The target was a GTA-gp10 family protein from Dethiosulfovibrionaceae, or possibly one domain of it. The site was a largely helical surface with adjoining loops, and the binder was an antibody Fv. Every structure and every effect on binding was predicted by computer, and none was measured.

Target sequence: MEIKLNGKEYAVRYPINSIRLLERQLGRSVFGIFKDIETGNVSFDLMVSVIWAGIIHSNHALTVEAVSQWLEAVHNIAEVFAGCAREFSEACTSRLGVSDKESEPEKN

Starting antibody: VH: EVQLVESGGGLVQPGGSLRLSCAASGLKFRYFATSWVRQAPGKGLEWVSVFYDEDNINNADSVKGRFTISRDNSKNTLYLQMNSLRAEDTAVYYCARHRGFFSADVWGQGTTVTVSS VL: DIQMTQSPSSLSASVGDRVTITCRASQSSYTFVNWYQQKPGKAPKLLIYATSYLGSGVPSRFSGSGSGTDFTLTISSLQPEDFAIYYCQEYNFFNAQITFGPGTKVDIK

Here is the predicted structure of the unmutated complex.
Amino acid sequence: MEIKLNGKEYAVRYPINSIRLLERQLGRSVFGIFKDIETGNVSFDLMVSVIWAGIIHSNHALTVEAVSQWLEAVHNIAEVFAGCAREFSEACTSRLGVSDKESEPEKN
Amino acid sequence: EVQLVESGGGLVQPGGSLRLSCAASGLKFRYFATSWVRQAPGKGLEWVSVFYDEDNINNADSVKGRFTISRDNSKNTLYLQMNSLRAEDTAVYYCARHRGFFSADVWGQGTTVTVSS
Amino acid sequence: DIQMTQSPSSLSASVGDRVTITCRASQSSYTFVNWYQQKPGKAPKLLIYATSYLGSGVPSRFSGSGSGTDFTLTISSLQPEDFAIYYCQEYNFFNAQITFGPGTKVDIK
Repeated sequence: MEIKLNGKEYAVRYPINSIRLLERQLGRSVFGIFKDIETGNVSFDLMVSVIWAGIIHSNHALTVEAVSQWLEAVHNIAEVFAGCAREFSEACTSRLGVSDKESEPEKN
Repeated sequence: EVQLVESGGGLVQPGGSLRLSCAASGLKFRYFATSWVRQAPGKGLEWVSVFYDEDNINNADSVKGRFTISRDNSKNTLYLQMNSLRAEDTAVYYCARHRGFFSADVWGQGTTVTVSS
Repeated sequence: DIQMTQSPSSLSASVGDRVTITCRASQSSYTFVNWYQQKPGKAPKLLIYATSYLGSGVPSRFSGSGSGTDFTLTISSLQPEDFAIYYCQEYNFFNAQITFGPGTKVDIK
């Protein structure tokens, strides 16, 4: 899926490197981040960081601060975040063994 | 392949107790919010209780102090202990798995609780 | 308690009609709505999540929109299988309570 920020369309993706950068940005494990998103325990820092991580694959120079400024102009930040959170949750489900399958790892 | 199966419903007198169970297959509860949602005959949907994790549980005011939600992640099963039952608790009780933003994307077929003398 | 409203409470429409159902949430900031369809004797089915995203396998004739407190479910061309009751459900990022609207019954004329 795509989002529009600062007049530009960004494809939203969460390759392994983007997930790693998200963990570093928040100082938290991906499993903790995933759980907070899925249970609705969302902060502004989480929201902005997840959006940022979803688009940095296209431009590694993007900063959380720049994305935060661009979000000031967004009419419905909640909808932008919901789209990113869905892509992130799908990436976690497929890549990290957090899935509907019985063989997923037990962490947390 | 993904399925939620509720059980434990039945006929009970006012003041009685029931314990509902919801067994999941093809999905894991551990990483998701899970809830009980009820529907009285001819009425709308009413959430009853939501299990986020062991430290974060939310109950509707109408059942607070009477109903207790719990979850056993190792058994992939959600529970609702219902005590001090009243006629107004008569409903079909659905188990639901929530994805992000509390979108309930998987529902069971429900179990019926009837409270009458 | 958070109170939601839905309008209309019921409607009748012909196959092919455009149908619009509205939902008013009790909170305005960082709020979105999920929409569910329920057919008689069946469990609810997710149609729309996070205001405007289609649920898995949902036909494209369904769409959602809205912001603030006012949200809309639209069926662009009503089909016979769309006879059901439609529920909205409010969610707010900072007040994670689950609340359902009272429902809108759609009858095919």

Numbering ran sequentially along each chain, not by an antibody scheme. At the start, the heavy chain lay against target F34, K35, E38, T39 and A82 and the tail around D100, while the light chain met target G40, V42 to F44, A78, F81 and R86. Each candidate was built on and compared with the baseline, the best design up to that point.

The first candidate, heavy-chain F102H in CDR-H3, left computed binding about level. The phenylalanine had packed against target T39, whereas the more polar histidine only grazed G40, and some contacts with the target's tail were rearranged. The packing on T39 seemed dispensable, but the mutation brought no advantage and was not kept.

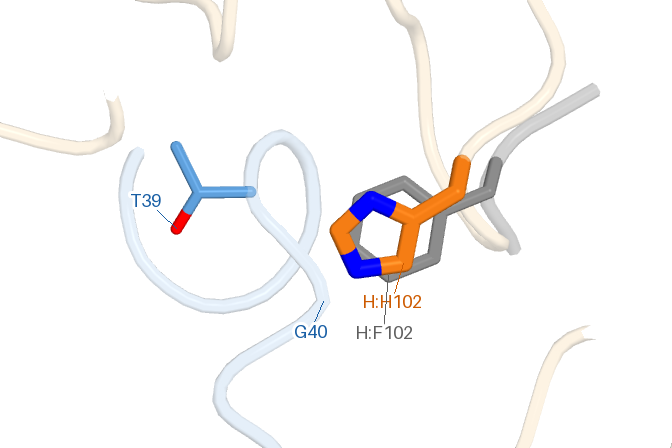
Heavy-chain F102H near target T39 and G40, with the old side chain in gray, the new one in orange and target residues in blue. The close-ups each come from a single predicted structure, whose polar contacts are dashed; the discussion ignores those that don't recur across predictions.

With heavy-chain Y52E in CDR-H2, computed binding went down. The tyrosine had rested on target T39, and the glutamate variant could not be placed reliably. A negative charge may have been unwelcome so near target E38, though that was only an inference. The baseline kept Y52.

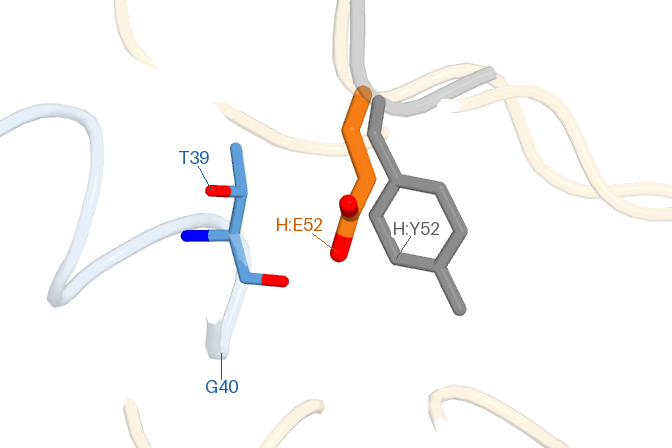
Heavy-chain Y52E, laid onto the baseline pose, with target T39 and G40.

Light-chain F32Y in CDR-L1 also lowered computed binding. F32 had packed on target A78, and adding a hydroxyl left the complex without a dependable pose. That small nonpolar surface may have offered neither room nor a partner for the extra polar group. The mutation was dropped.

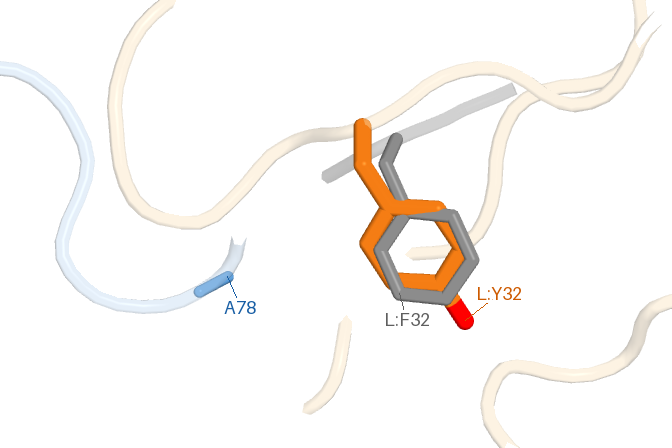
Light-chain F32Y beside target A78.

Computed binding fell with light-chain F93G in CDR-L3. The ring had covered target V42, A78 and F81, a hydrophobic patch that glycine had no side chain to fill. The resulting pose was uncertain, but lost packing and a more flexible loop were plausible causes. F93 stayed.

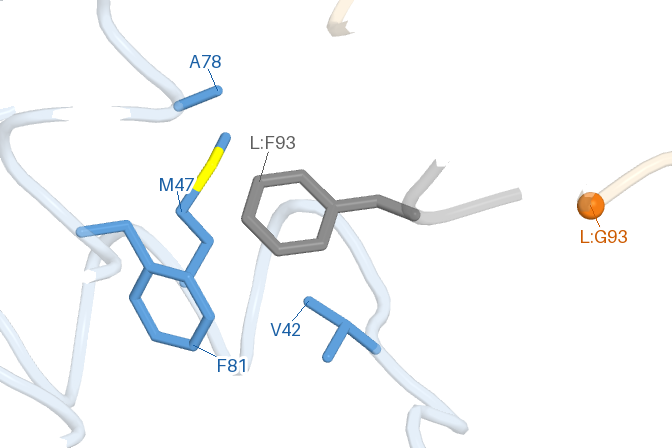
Light-chain F93G, laid onto the baseline pose, with target V42, M47, A78 and F81.

Heavy-chain R30K in CDR-H1 made little difference to computed binding. The arginine had no consistent partner, and the lysine, which preserved the charge, just brushed target K35. Elsewhere, heavy-chain D53 lost its salt bridge to K35 and light-chain Y53 gained packing on target A82. The baseline was unchanged.

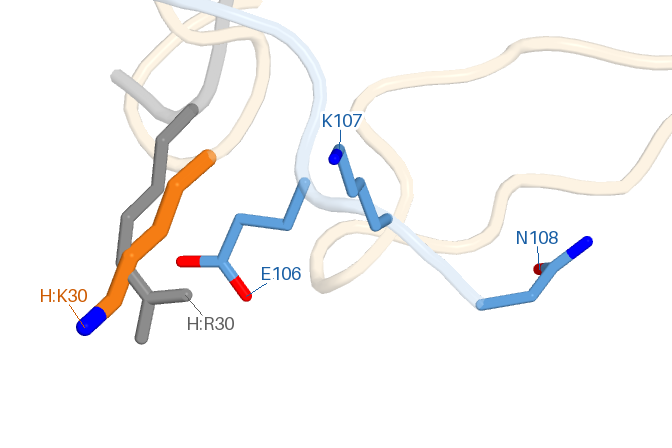
Heavy-chain R30K with target E106, K107 and N108.

For light-chain Y53S in CDR-L2, computed binding went down. The tyrosine had made only glancing contact with target M1, A82 and G83, yet the serine variant had no convincing pose. Such faint contacts hardly explained the loss, although a broad ring could have covered this shallow surface better than serine. The tyrosine was retained.

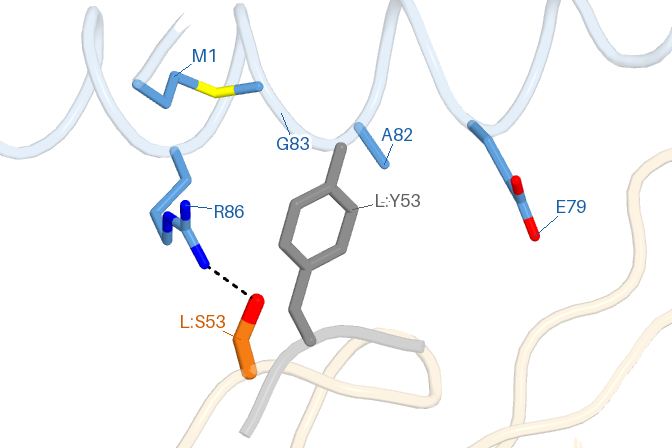
Light-chain Y53S with target M1, E79, A82, G83 and R86.

Light-chain S29V in CDR-L1 raised computed binding. Neither residue touched the target steadily, but the pose shifted: heavy-chain F32 gained packing on target T93 and heavy-chain Y52 on K35, while heavy-chain L27 and K28 lost contacts with D100 and E102 in the tail. Valine may have acted indirectly through the shape of its loop, since no contact of its own accounted for the gain. This candidate became the baseline.

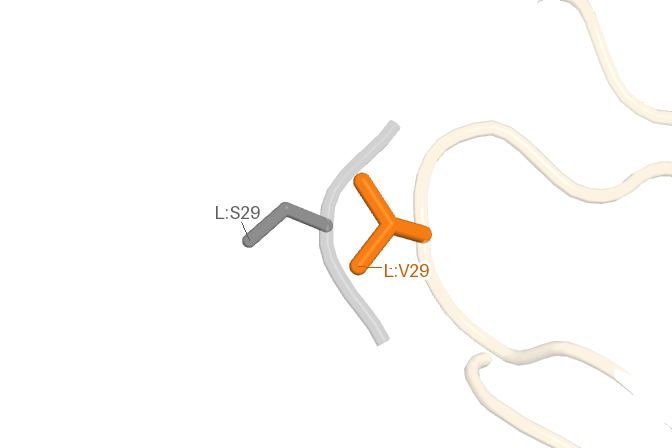
Light-chain S29V, with no target residue close enough to be drawn.

The next candidate combined heavy-chain F32Q with light-chain Y49F and Y53S, and computed binding dropped sharply. In the baseline, heavy-chain F32 had packed on target T93, the light-chain framework residue Y49 on R86, and light-chain Y53 on M1 and G83. No trustworthy pose remained. Y53S had already been unfavorable alone, but the shares of the other mutations could not be separated. None was kept.

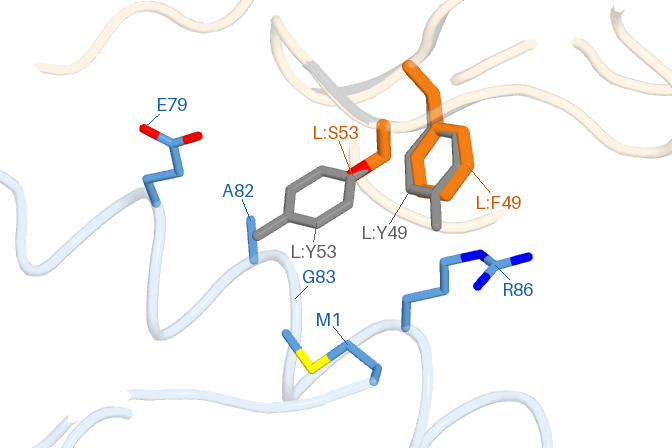
Light-chain Y53S and Y49F, laid onto the baseline pose, with target M1, E79, A82, G83 and R86.

Heavy-chain R99Y in CDR-H3 sent computed binding far down. The arginine had been in loose contact with target E38, S89, E90, T93 and D100, and the tyrosine variant did not settle into a reliable pose. With so many acidic neighbors, the positive charge probably mattered more than those light contacts suggested. R99 remained.

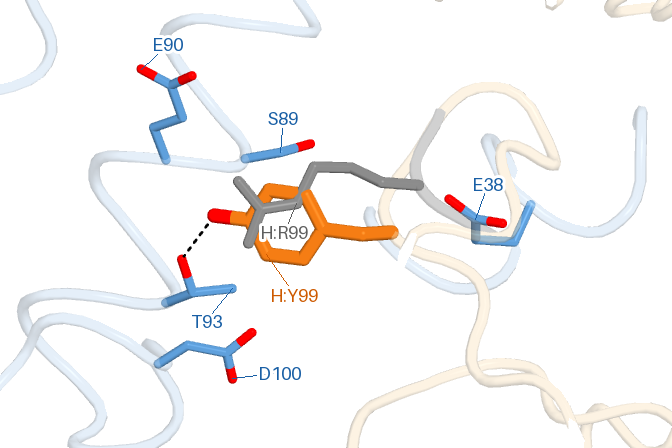
Heavy-chain R99Y among target E38, S89, E90, T93 and D100.

Heavy-chain G100S and F101L together with light-chain F93I brought computed binding up. Heavy-chain S100 preserved the glycine's backbone hydrogen bond to target E38 and added a bond to the backbone of R86. L101 held the ring's contacts with target F81, A82 and A85 and also reached I37. Light-chain I93 packed on target A78 and F81 in place of V42 and F81, while its neighbor F94 gained packing on V42, S43 and F44. The smaller aliphatic side chains may have fitted more closely, but no single mutation could be credited. All three entered the baseline.

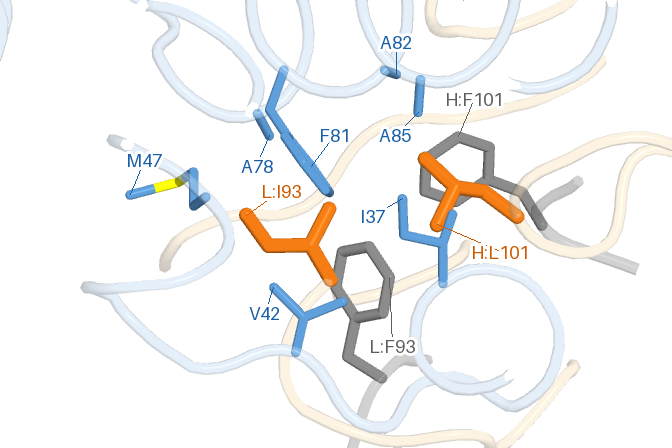
Heavy-chain F101L and light-chain F93I with target I37, V42, M47, A78, F81, A82 and A85.

Heavy-chain N56S with light-chain Y49R and Y53F took computed binding down. The pose moved, and heavy-chain S56 hydrogen-bonded to target K35 where the asparagine had packed on T39. Light-chain R49 traded packing on target R86 for a salt bridge to E90, and F53 lay on R86 and E90, away from the tyrosine's partners M1, E79 and G83. Heavy-chain L101 also lost target F81. The new polar bonds apparently did not repay the displaced packing, and the set was discarded.

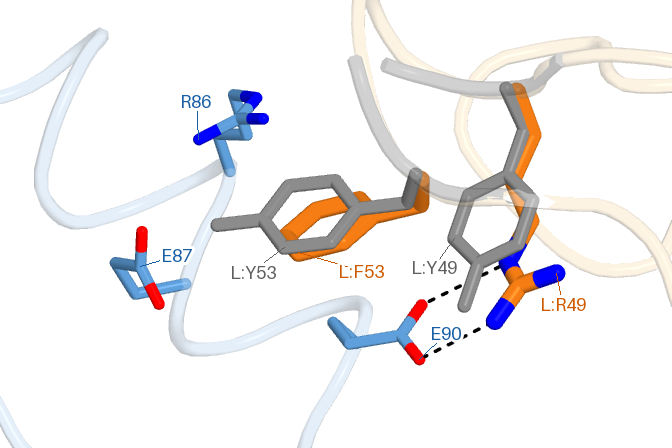
Light-chain Y53F and Y49R, with the old binder laid onto the new pose, beside target R86, E87 and E90.

A large fall in computed binding followed heavy-chain R99L. In this baseline, the arginine packed on target E90, formed a salt bridge with it and hydrogen-bonded to T93. Leucine could supply neither polar interaction, and its pose was uncertain. As with tyrosine, losing the charge was the likely cause, and the mutation was rejected.

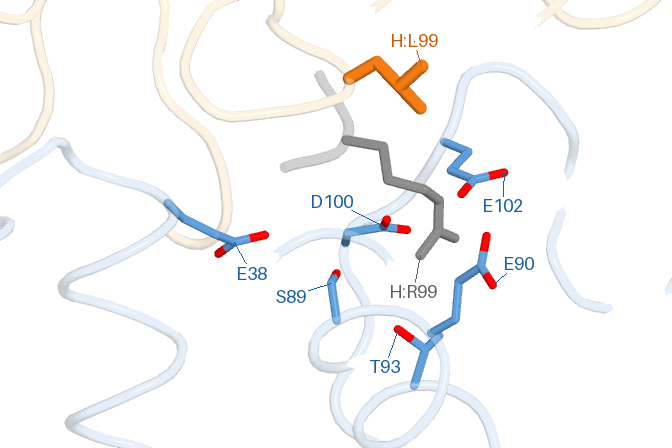
Heavy-chain R99L with target E38, S89, E90, T93, D100 and E102.

Light-chain F94Y in CDR-L3 cut computed binding steeply. F94 had nestled against target V42, S43, F44 and M47, and the tyrosine variant yielded no reliable placement. In such mostly nonpolar surroundings, a hydroxyl could have clashed or been buried without a hydrogen-bond partner. The baseline kept F94.

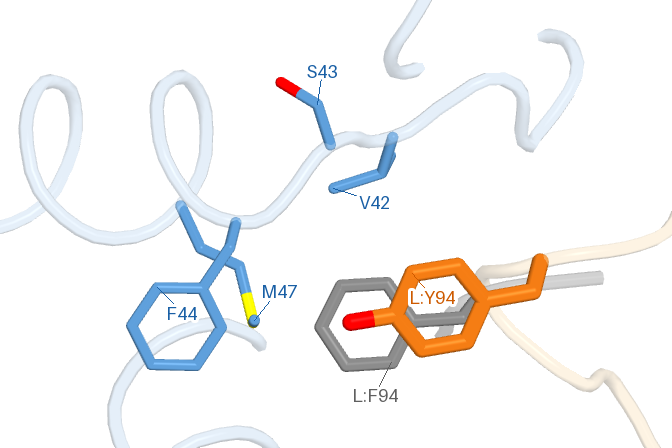
Light-chain F94Y against target V42, S43, F44 and M47.

Computed binding went up with light-chain F32L. The phenylalanine had packed on target A78 and A82, and the leucine sat on A78 and E79. The gain came even though heavy-chain R99 lost its salt bridge to target E90 and heavy-chain S100 its bond to the R86 backbone. Alongside the earlier F32Y result, this suggested that a compact nonpolar side chain suited this helix face best. L32 was carried forward.

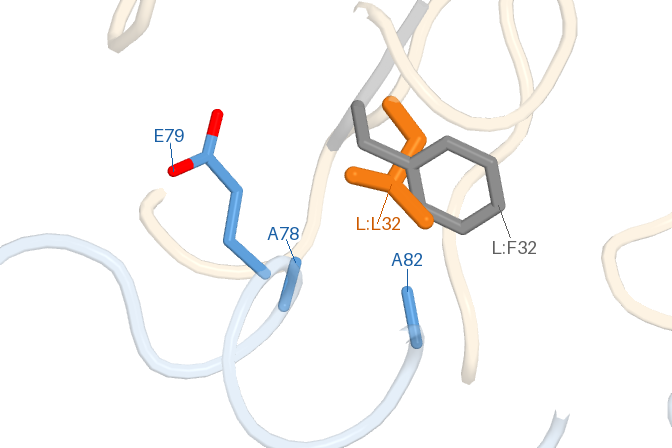
Light-chain F32L with target A78, E79 and A82.

Heavy-chain A33F, combined with light-chain Y30F and I93L, drove computed binding a long way down. Heavy-chain F33 pressed on target F34, K35 and E38, where alanine had touched T39. Light-chain F30 moved to target A78, leaving the tyrosine's partners F44 and I77, and L93 exchanged M47 for V42 while holding A78 and F81. The pose shifted, and heavy-chain S100 lost its backbone bond to target E38, although L101 gained one. The added bulk at heavy-chain 33 may have forced the move, but it was not tested alone. The baseline stood.

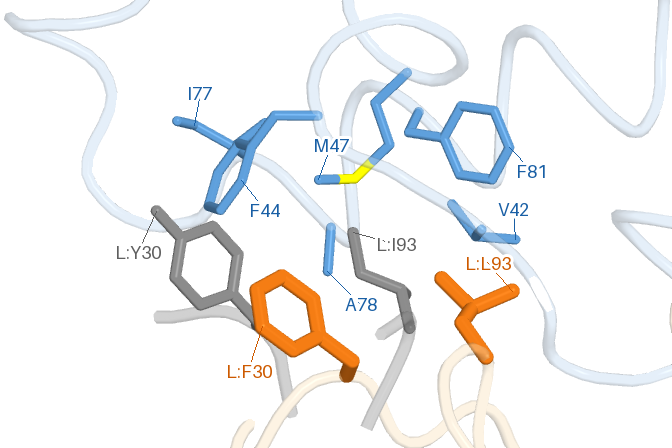
Light-chain I93L and Y30F with target V42, F44, M47, I77, A78 and F81.

After heavy-chain Y52R, computed binding was essentially unchanged. Arginine packed on target T39 as tyrosine had and added a hydrogen bond to the backbone of G40. The position thus appeared to tolerate a positive side chain better than the earlier glutamate, though the extra bond gave no clear benefit. Y52 was kept.

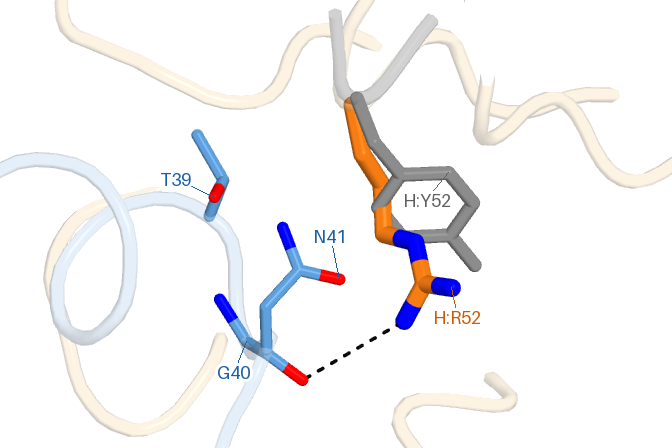
Heavy-chain Y52R near target T39, G40 and N41.

Heavy-chain L101G increased computed binding. The leucine, which by then packed only on target A82, gave way to a glycine whose backbone hydrogen-bonded to that of target E38. Heavy-chain Y52 and F102 both lost their packing on T39. Removing the side chain may have let CDR-H3 bend or approach closely enough to make the new bond. This design became the baseline.

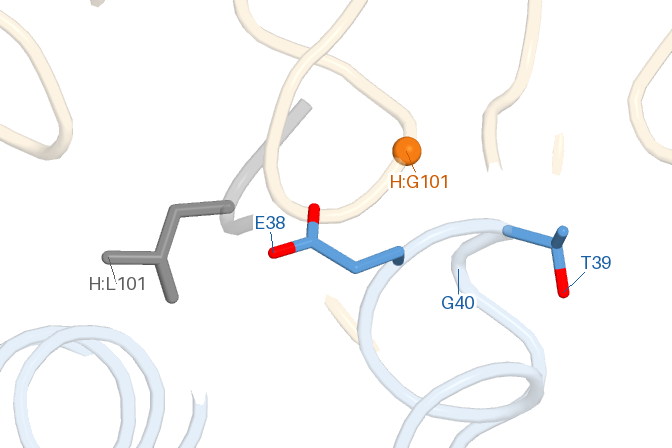
Heavy-chain L101G, with the old binder laid onto the new pose, beside target E38, T39 and G40.

Heavy-chain R99L was tried again on this baseline, and computed binding went down heavily. Here the arginine packed on target E38 and formed a salt bridge with it, despite lying near the positive R86. Leucine packed on target R86, S89 and E90 instead, the pose shifted, and heavy-chain G101 lost its backbone bond to E38. Nonpolar packing seemed a poor substitute for the charge, whichever glutamate had been its partner. R99 stayed.

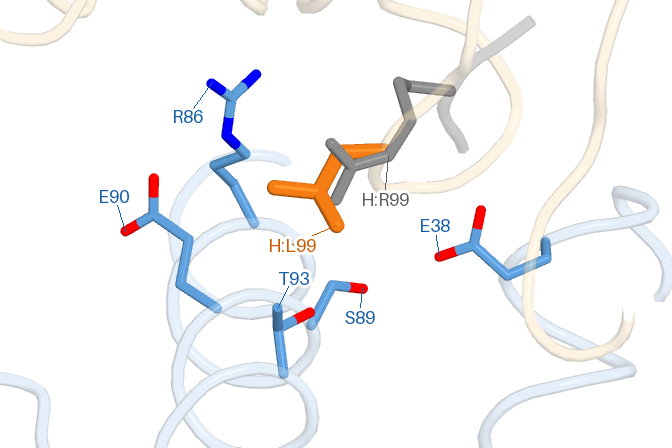
Heavy-chain R99L with target E38, R86, S89, E90 and T93.

The best design overall was the baseline established by L101G. Relative to the start, it carried heavy-chain G100S and F101G and light-chain S29V, F32L and F93I. Its computed binding was far higher, and its interface was predicted with confidence.

Final antibody: VH: EVQLVESGGGLVQPGGSLRLSCAASGLKFRYFATSWVRQAPGKGLEWVSVFYDEDNINNADSVKGRFTISRDNSKNTLYLQMNSLRAEDTAVYYCARHRSGFSADVWGQGTTVTVSS VL: DIQMTQSPSSLSASVGDRVTITCRASQSVYTLVNWYQQKPGKAPKLLIYATSYLGSGVPSRFSGSGSGTDFTLTISSLQPEDFAIYYCQEYNIFNAQITFGPGTKVDIK

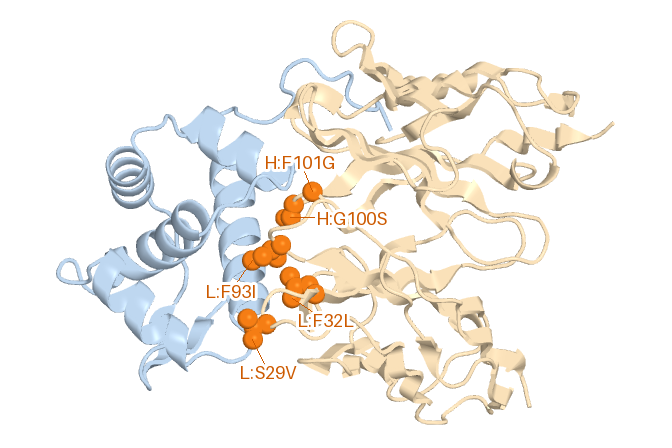
The whole final complex, with the target in pale blue, the binder in pale orange and side chains that differ from the start as orange spheres.

On the heavy chain, the predictions favored an interface centered on target E38. It formed hydrogen bonds with the backbone of heavy-chain A33, S100 and G101, packed against F32 and made a salt bridge with R99, while heavy-chain Y31 covered target F34 and V98. The preferred arrangement was a positive arginine at heavy-chain 99 followed by small residues, with glycine at 101.

On the light chain, the predictions favored nonpolar side chains of the right size: F94 against target V42, S43, F44 and M47, leucine at 32 against A78 and E79, and a hydrophobic residue such as isoleucine at 93 against A78. Light-chain Y53 covered target M1, E79 and G83 and bonded to the E79 backbone, with S52 also bonding to E79. Light-chain Y30 and Y49 packed on target F44 and I77 and on R86, respectively, though neither was tested alone. Valine was preferred at light-chain 29 without touching the target.

The predictions argued against an uncharged residue in place of heavy-chain R99, glutamate at heavy-chain 52, a hydroxyl on the ring at light-chain 32 or 94, and cutting light-chain 53 or 93 down to a very small residue. An added hydrogen bond or salt bridge was not by itself enough to raise computed binding.